# Substitutions in an antibody Fv against alkylmercury lyase

Target, alkylmercury lyase: MDIELLVVNDCPSQETAAALLRHVLDEAGLPGTPIRTVTVTSQRQAEGLGFTGSPTIRIDGRDPFAEPGRPAGLSCRLYPTASGLAGLPEPGPLRQALERAARTPHT

Starting Fv, numbered sequentially along each chain: VH: QVELVQSGAEVKKPGESLKISCKGSGYSFTNSMVGWVRQAPGKGLEWMGIISMDRGVIRYSPSFQGQVTISADKSISTAYLQWSSLKASDTAMYYCATYGSRSFVLYYWGQGTLVTVSS VL: DIALTQPASVSGSPGQSITISCTGTSSDIRNYAFGSWYQQHPGKAPKLMIYDVNKRPSGVSNRFSGSKSGNTASLTISGLQAEDEADYYCSSTNLYTLDTVFGGGTKLTVL

Here is the predicted structure of the unmutated complex.
Amino acid sequence: MDIELLVVNDCPSQETAAALLRHVLDEAGLPGTPIRTVTVTSQRQAEGLGFTGSPTIRIDGRDPFAEPGRPAGLSCRLYPTASGLAGLPEPGPLRQALERAARTPHT
Amino acid sequence: QVELVQSGAEVKKPGESLKISCKGSGYSFTNSMVGWVRQAPGKGLEWMGIISMDRGVIRYSPSFQGQVTISADKSISTAYLQWSSLKASDTAMYYCATYGSRSFVLYYWGQGTLVTVSS
Amino acid sequence: DIALTQPASVSGSPGQSITISCTGTSSDIRNYAFGSWYQQHPGKAPKLMIYDVNKRPSGVSNRFSGSKSGNTASLTISGLQAEDEADYYCSSTNLYTLDTVFGGGTKLTVL
């Protein structure tokens, strides 16, 4: 399983997002799974990655929270949630995405 | 460069309704989050809530939940703050502000709308 | 929910450096974009002076600087000038909920 944390330079959420990922990986029974941080530095890079804002989490190359039609860009990422708007994904849906990826090692 | 222009000062009586506006310019406004900030006379700043302009999703401060309605019309680049029944304690300056695109701070501020509620 | 505590007032003489403190009550300050500062002159809208602890928006004098130690953010104004007399608010934003809070404000007097 390949876990990537995509951020812009000086992202205020980077440490918090990394801590969230580690916590949820532990809850999912995946302790010690490495998190690779990728810095997105240009609009062109954002477009090539389908990066719609910082932070973005990718599991095996896919963003589990992708919103169709959102423009690529170097801005803060927003997550729609059942309780409104958030700056980070909800732990429950994130854990479910990680657990699904762990059960499907070839995809 | 973002410019926020708020509607003019209001003098109202208790029990009246009111809707004030915050009109922004440029692409960054319609893709931004807009916050509302209250300042009672001689008092500090109080965050009231936020709206995502393009999603229309709203979050209220617990202190203001159920007290006001935040809304937007992105087709005319305008955010709104409204009361169904004003109270004298609603007398304050009301600011709109946009959050920065790459940080969660209130970067661009409107000029303020003074709302006076008195019998 | 984080609460932000600032002194009610500070004072200094022209040319001095002064520091305004802002202490947060959260046990995990990393959950917040903590360390932003706003200046407000009487009758004017607030103006962002410092964000992300120590960054200045374009057009803000380098006499204004920010720092953080633990749960305390600090705004330092060097070479104090009469026009620096204003109210100063610290602020934080919850990175999960986007809830924003302000400190109670600090009145800076230039004597």
């Amino acid at each position: 399983m390949d876990i990537e944390l995509l951020v812009v330079n000086d992202c205020p959420s980077q440490e918090t997002a990394a801590a969230l990922l580690r916590h949820v990986l532990d809850e999912a029974g995946l302790p010690g799974t490495p998190i690779r941080t990728v810095t997105v530095t240009s609009q062109r890079q954002a477009e090539g990655l389908g990066f719609t804002g910082s932070p973005t989490i990718r599991i095996d190359g896919r963003d589990p929270f992708a919103e169709p039609g959102r423009p690529a860009g170097l801005s803060c990422r927003l997550y729609p949630t059942a309780s409104g708007l958030a700056g980070l994904p909800e732990p429950g849906p994130l854990r479910q995405a990680l657990e699904r990826a762990a059960r499907t090692p070839h995809t | 460069q973002v410019e926020l222009v708020q509607s003019g000062a209001e003098v109202k009586k208790p029990g009246e309704s009111l809707k004030i506006s915050c009109k922004g310019s440029g692409y960054s406004f319609t893709n931004s989050m807009v916050g509302w900030v209250r300042q009672a006379p001689g008092k500090g700043l109080e965050w009231m809530g936020i709206i995502s302009m393009d999603r229309g999703v709203i979050r209220y401060s617990p202190s203001f939940q159920g007290q006001v309605t935040i809304s937007a019309d992105k087709s005319i680049s305008t955010a709104y703050l409204q009361w169904s029944s004003l109270k004298a304690s609603d007398t304050a300056m009301y600011y709109c502000a946009t959050y920065g695109s790459r940080s969660f701070v209130l970067y661009y501020w409107g000029q303020g709308t003074l709302v006076t509620v008195s019998s | 929910d984080i609460a932000l505590t600032q002194p009610a007032s500070v004072s200094g003489s022209p040319g001095q450096s002064i520091t305004i403190s802002c202490t947060g009550t959260s046990s995990d300050i990393r959950n917040y974009a903590f360390g932003s500062w706003y200046q407000q002159h009487p009758g004017k809208a607030p103006k962002l002076m410092i964000y992300d602890v120590n960054k200045r928006p374009s057009g803000v004098s380098n006499r204004f600087s920010g720092s953080k130690s633990g749960n305390t953010a600090s705004l330092t104004i060097s070479g104090l000038q009469a026009e620096d007399e204003a109210d100063y608010y610290c602020s934080s934003t919850n990175l999960y909920t986007l809830d924003t809070v302000f400190g109670g404000g600090t009145k800076l007097t230039v004597l």

All structures and binding outcomes here were computed, and none was measured.

Design 1. VH I58T/F104R came out ahead of the starting Fv in the prediction and became the reference. In CDR-H2, I58 had made no steady contact, whereas T58 formed a backbone-to-backbone hydrogen bond with target L85. In CDR-H3, R104 kept the phenylalanine's packing against target C76 and added a hydrogen bond to the backbone of target R77, consistent with arginine's long stem and polar tip. VH I50 and S52 also settled against target L85, and VH R55 against target L78, while VL K55 left target D10. Neither substitution could be credited alone.

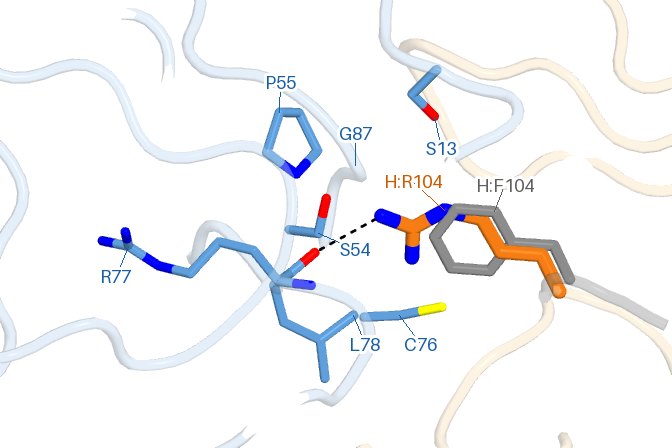
VH F104R, old side chain gray and new one orange, with target residues including C76, R77 and L78 in blue. In every panel, a dashed line is a polar contact in that particular model; the discussion ignores those that don't recur across predictions.

Design 2. VH S52I fell far behind the reference in the prediction. The small CDR-H2 serine had rested against target L85, and the variant could not be placed reliably on the target. A larger, branched side chain may not have fitted so close to that loop.

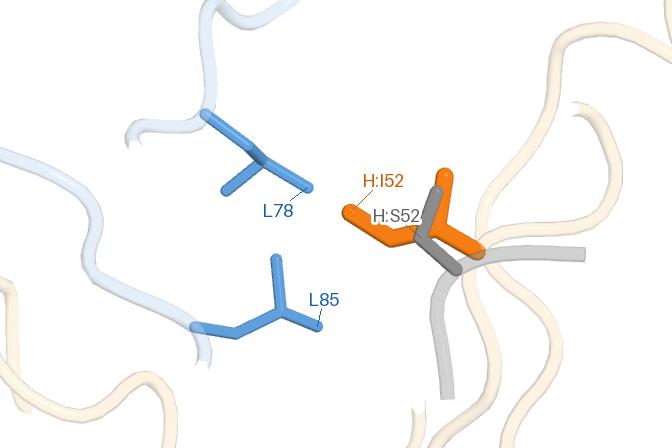
VH S52I beside target L78 and L85.

Design 3. For VH M33W/R102Y, the predicted effect was strongly negative. M33 in CDR-H1 had lain against target L78 and L85, while R102 in CDR-H3 had packed against target L74 and hydrogen-bonded to its backbone. No dependable binding geometry emerged. Either rigid aromatic ring might have fitted poorly where a flexible chain had been, but their effects could not be separated.

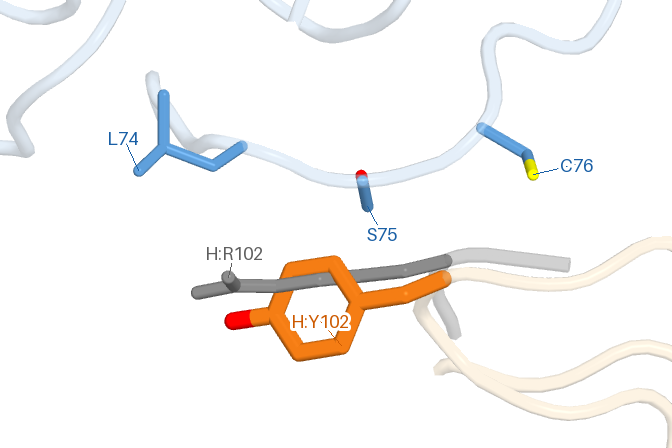
VH R102Y laid onto the reference's pose, with target L74, S75 and C76.

Design 4. VH V57M came out about level in the prediction and was not kept. The CDR-H2 valine had touched target P80, G84 and L85. Methionine retained target P80 and L85, while VH M33, I50 and S52 lost their packing against that leucine. The position appeared to tolerate a longer hydrophobic side chain without profiting from it.

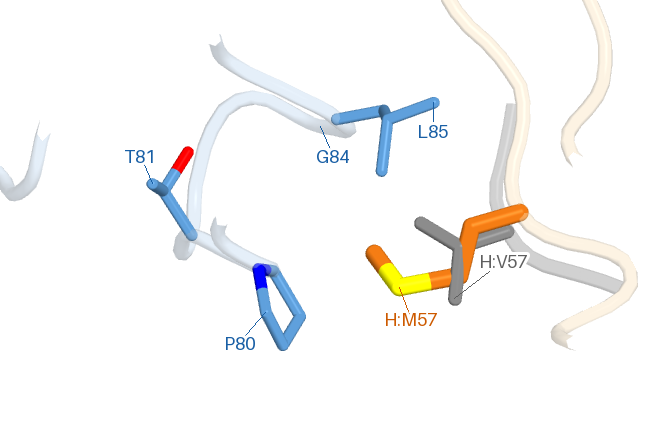
VH V57M near target P80, T81, G84 and L85.

Design 5. With VH R104Q/VL T97I, the modelled interface deteriorated sharply. VH R104 had engaged target C76 and the R77 backbone, whereas VL T97 in CDR-L3 had only grazed target L85 and A86. The variant's placement was uncertain. The shorter, neutral glutamine may have failed to reach arginine's partners, although the VL substitution could also have been responsible.

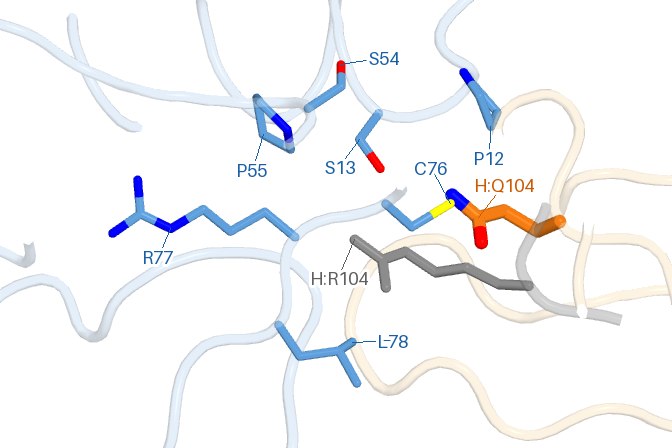
VH R104Q with nearby target residues, including S13, C76 and R77.

Design 6. VL L95Y had a large negative predicted effect. The CDR-L3 leucine had sat against target P12 and the helix residues S13 and T16. With tyrosine, no trustworthy complex was obtained, suggesting that the larger ring was hard to accommodate in this reference.

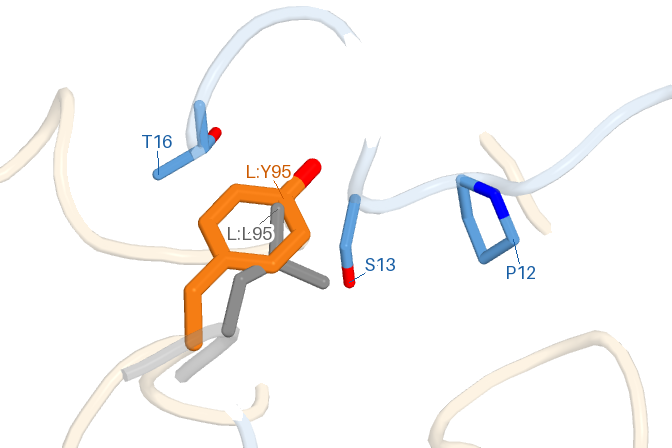
VL L95Y beside target P12, S13 and T16.

Design 7. The prediction put VH D54Q far behind the reference. D54 in CDR-H2 had formed a salt bridge with target R70, and the variant had no well-defined position on the target. Glutamine can hydrogen-bond but carries no charge, so loss of the ion pair was a likely cause.

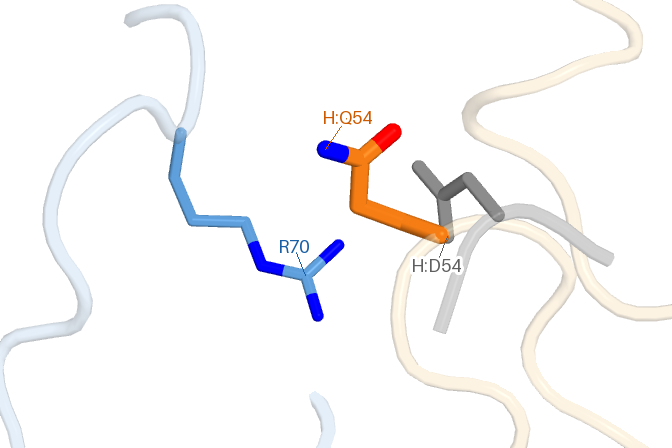
VH D54Q with target R70.

Design 8. VH S101N/R104E made the modelled interface deteriorate severely. In CDR-H3, S101 had shared a backbone hydrogen bond with target C76, and R104 had contacted target C76 and R77. The new complex was too uncertain to assign contacts. Glutamate reverses arginine's charge, and its side chain cannot donate to a backbone carbonyl, while asparagine might have disturbed the loop's shape. Either could have contributed.

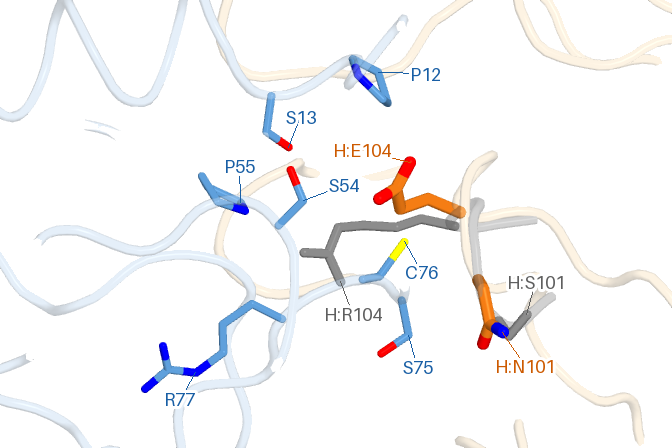
VH S101N/R104E laid onto the reference's pose, with target residues including S75, C76 and R77.

Design 9. The predicted effect of VL R30V was negative. R30 in CDR-L1 had hydrogen-bonded through its backbone to target T16, which valine merely brushed. Because the bond came from the main chain, the side chain probably acted indirectly, perhaps through loop conformation.

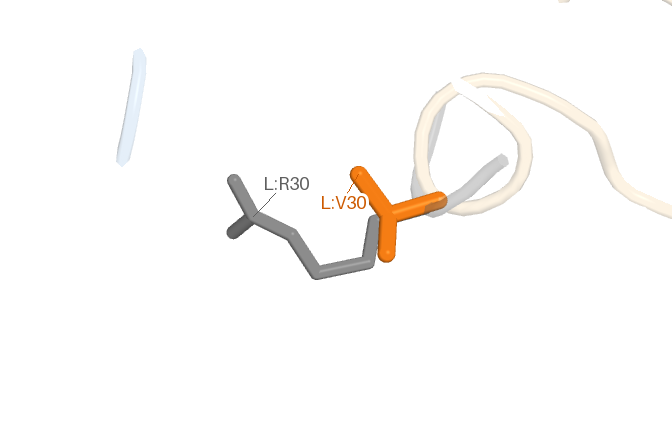
VL R30V, with no target residue close enough to draw.

Design 10. VH R102I came out far behind in the prediction. Arginine had provided packing and a hydrogen bond at target L74, and the isoleucine variant could not be positioned with confidence. A short, branched hydrophobic group seemed a poor replacement for arginine's reach and polar end.

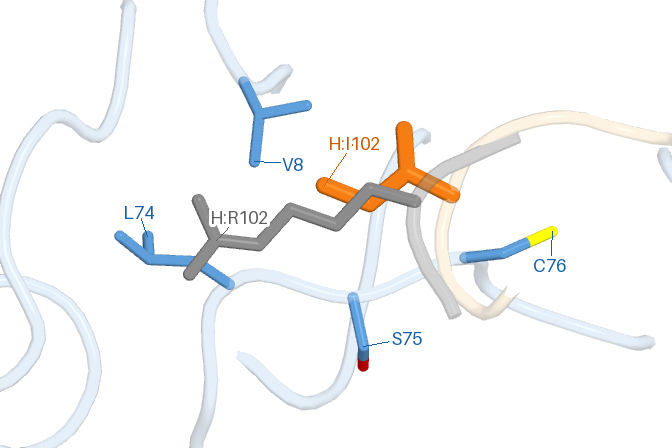
VH R102I near target V8, L74, S75 and C76.

Design 11. With VL R30G, the predicted effect was strongly negative. The backbone hydrogen bond to target T16 again gave way to a faint contact. VH T58 also lost its bond to target L85, VH R55 its packing against target L78, and VL Y96 its packing against target L20, although VH R104 gained a hydrogen bond to target S13. Glycine's flexibility may have loosened CDR-L1 and shifted the wider interface.

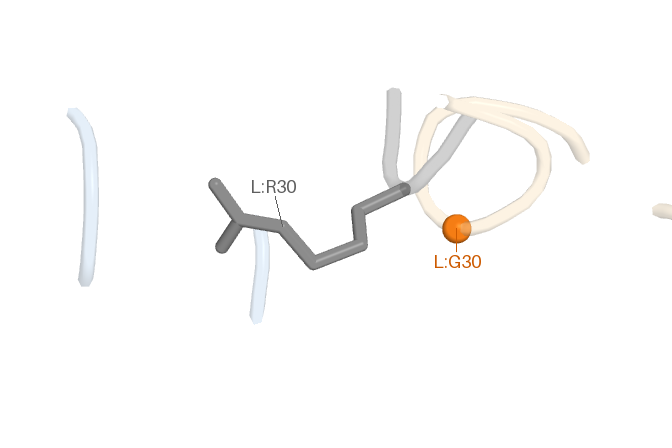
VL R30G, with no target residue within drawing distance.

Design 12. VL L95S trailed the reference in the prediction. Serine still touched target S13 and T16 but lost leucine's contact with target P12. A new hydrogen bond from VH R104 to target S13 did not compensate. Nonpolar packing against the proline ring appeared to matter.

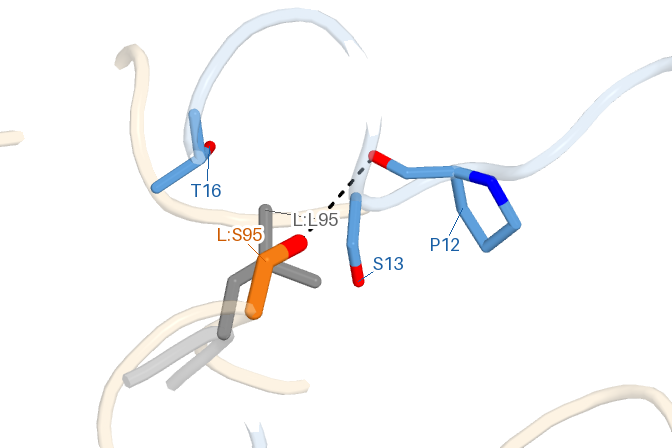
VL L95S beside target P12, S13 and T16.

Design 13. VH M33T improved the modelled interface and was carried into the reference. Methionine had packed against target L78 and L85, which threonine only skimmed. VH R55 gained contact with target P80, and VL R30 lost its bond to target T16, so that bond was apparently dispensable. The contacts did not clearly explain the gain, though a smaller side chain may have left the target loop more room.

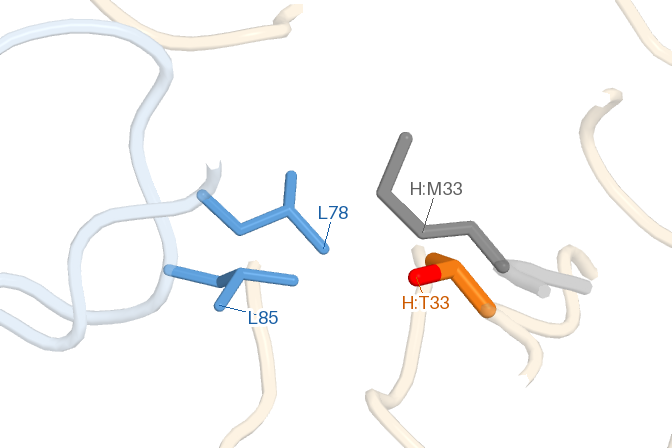
VH M33T near target L78 and L85.

Design 14. VL L95Y, repeated on the reference carrying VH T33, came out behind in the prediction. This time tyrosine was placed, keeping leucine's contacts with target P12, S13 and T16 and adding a hydrogen bond to the target P12 backbone. These contacts did not account for the decline, but the ring's bulk may again have carried a cost.

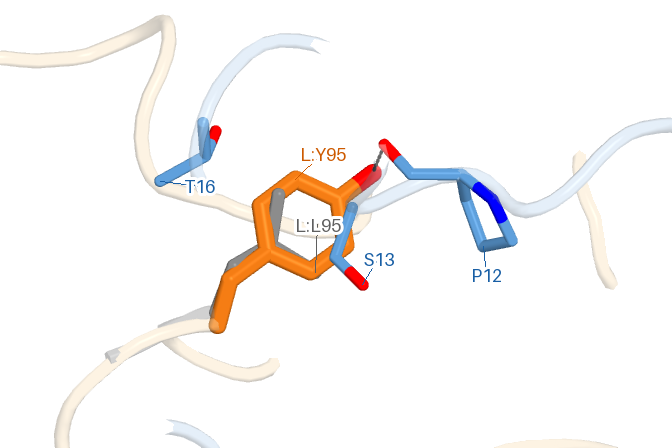
VL L95Y with target P12, S13 and T16.

Design 15. VL Y96V had a positive predicted effect and joined the reference. The CDR-L3 tyrosine had packed against target T16, L20 and L88. Valine gave up that packing but preserved the main-chain hydrogen bond with target G87, while VL L95 withdrew from target S13 and T16. Lost contacts alone could not explain the improvement, though they suggested that the backbone pairing mattered more here than the ring.

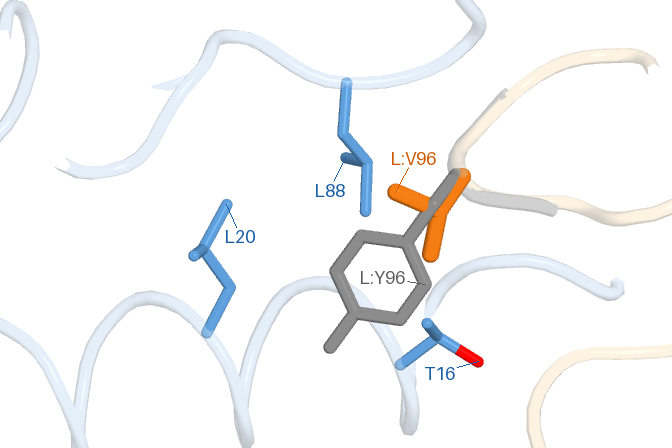
VL Y96V near target T16, L20 and L88.

Design 16. The modelled interface improved with VL D99I, which gave the new reference. Neither aspartate nor isoleucine made steady target contact from this CDR-L3 position. However, VH R59 gained hydrogen bonds to the backbone of target S83 and L85, and packing against target G84. The effect was presumably indirect, with removal of the negative charge perhaps freeing that arginine to face the target.

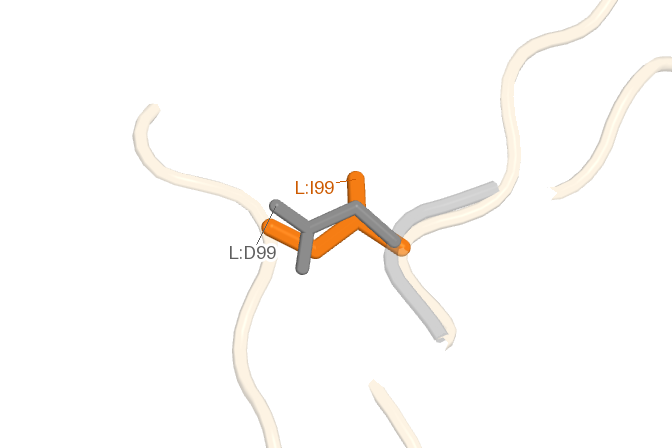
VL D99I, with no target residue near enough to show.

Design 17. VL L98N fell behind in the prediction and was dropped. The CDR-L3 leucine had covered target L85, A86 and G87, whereas asparagine touched target L78 and A86. VH R55 exchanged its packing against target R70 and L78 for a hydrogen bond to the latter's backbone, and VH R104 traded its bond to target R77 for one to target S13. A polar amide probably suited this nonpolar stretch less well than leucine.

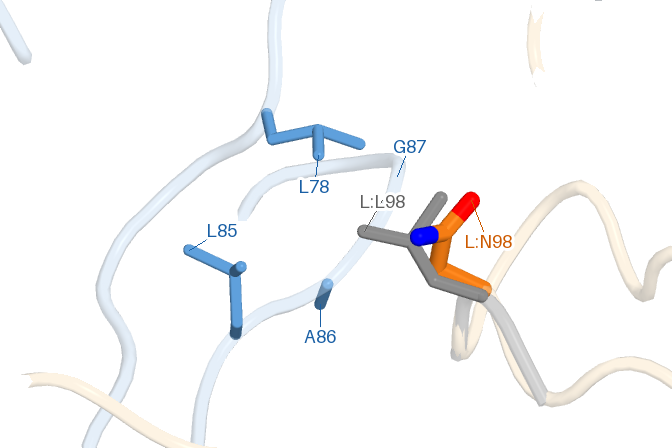
VL L98N beside target L78, L85, A86 and G87.

Design 16 was the best overall and came out far ahead of the starting Fv in the prediction, with a confidently modelled interface. It carried VH M33T/I58T/F104R and VL Y96V/D99I.

Final Fv: VH: QVELVQSGAEVKKPGESLKISCKGSGYSFTNSTVGWVRQAPGKGLEWMGIISMDRGVTRYSPSFQGQVTISADKSISTAYLQWSSLKASDTAMYYCATYGSRSRVLYYWGQGTLVTVSS VL: DIALTQPASVSGSPGQSITISCTGTSSDIRNYAFGSWYQQHPGKAPKLMIYDVNKRPSGVSNRFSGSKSGNTASLTISGLQAEDEADYYCSSTNLVTLITVFGGGTKLTVL

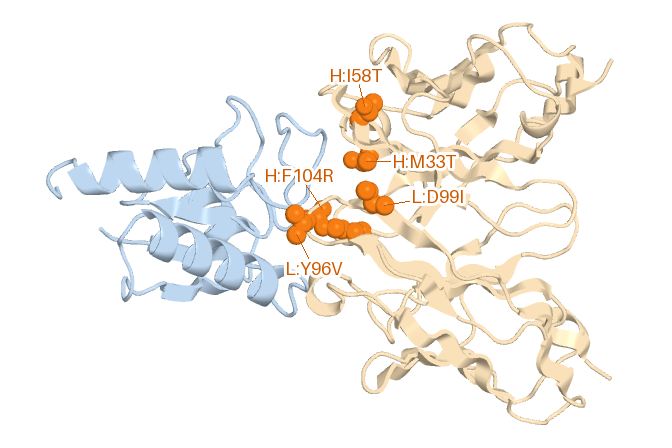
The whole final complex, target pale blue and binder pale orange, with side chains that differ from the start as orange spheres.

The predictions favored a binder that met the target loop from P80 to G87 with nonpolar packing and backbone hydrogen bonds. VH I50, a small VH S52, a hydrophobic VH V57 and VL L98 supplied the packing, while VH T58, VH R59 and VL V96 supplied the bonds. Charge pairing came from an acidic VH D54 opposite target R70 and from VH R55, never varied, opposite target E67. Along target L74 to R77, the preferred CDR-H3 had long, basic side chains at VH 102 and 104 and backbone pairing through VH S101, although positions 101 and 104 were changed only in combinations. Compact residues were favored at VH 33 and VL 96, leucine at VL 95 against target P12, and isoleucine over aspartate at VL 99.

The predictions disfavored bulk at VH 52, loss of charge at VH 54 or 102, valine or glycine at VL 30, tyrosine or serine at VL 95, and a polar amide at VL 98.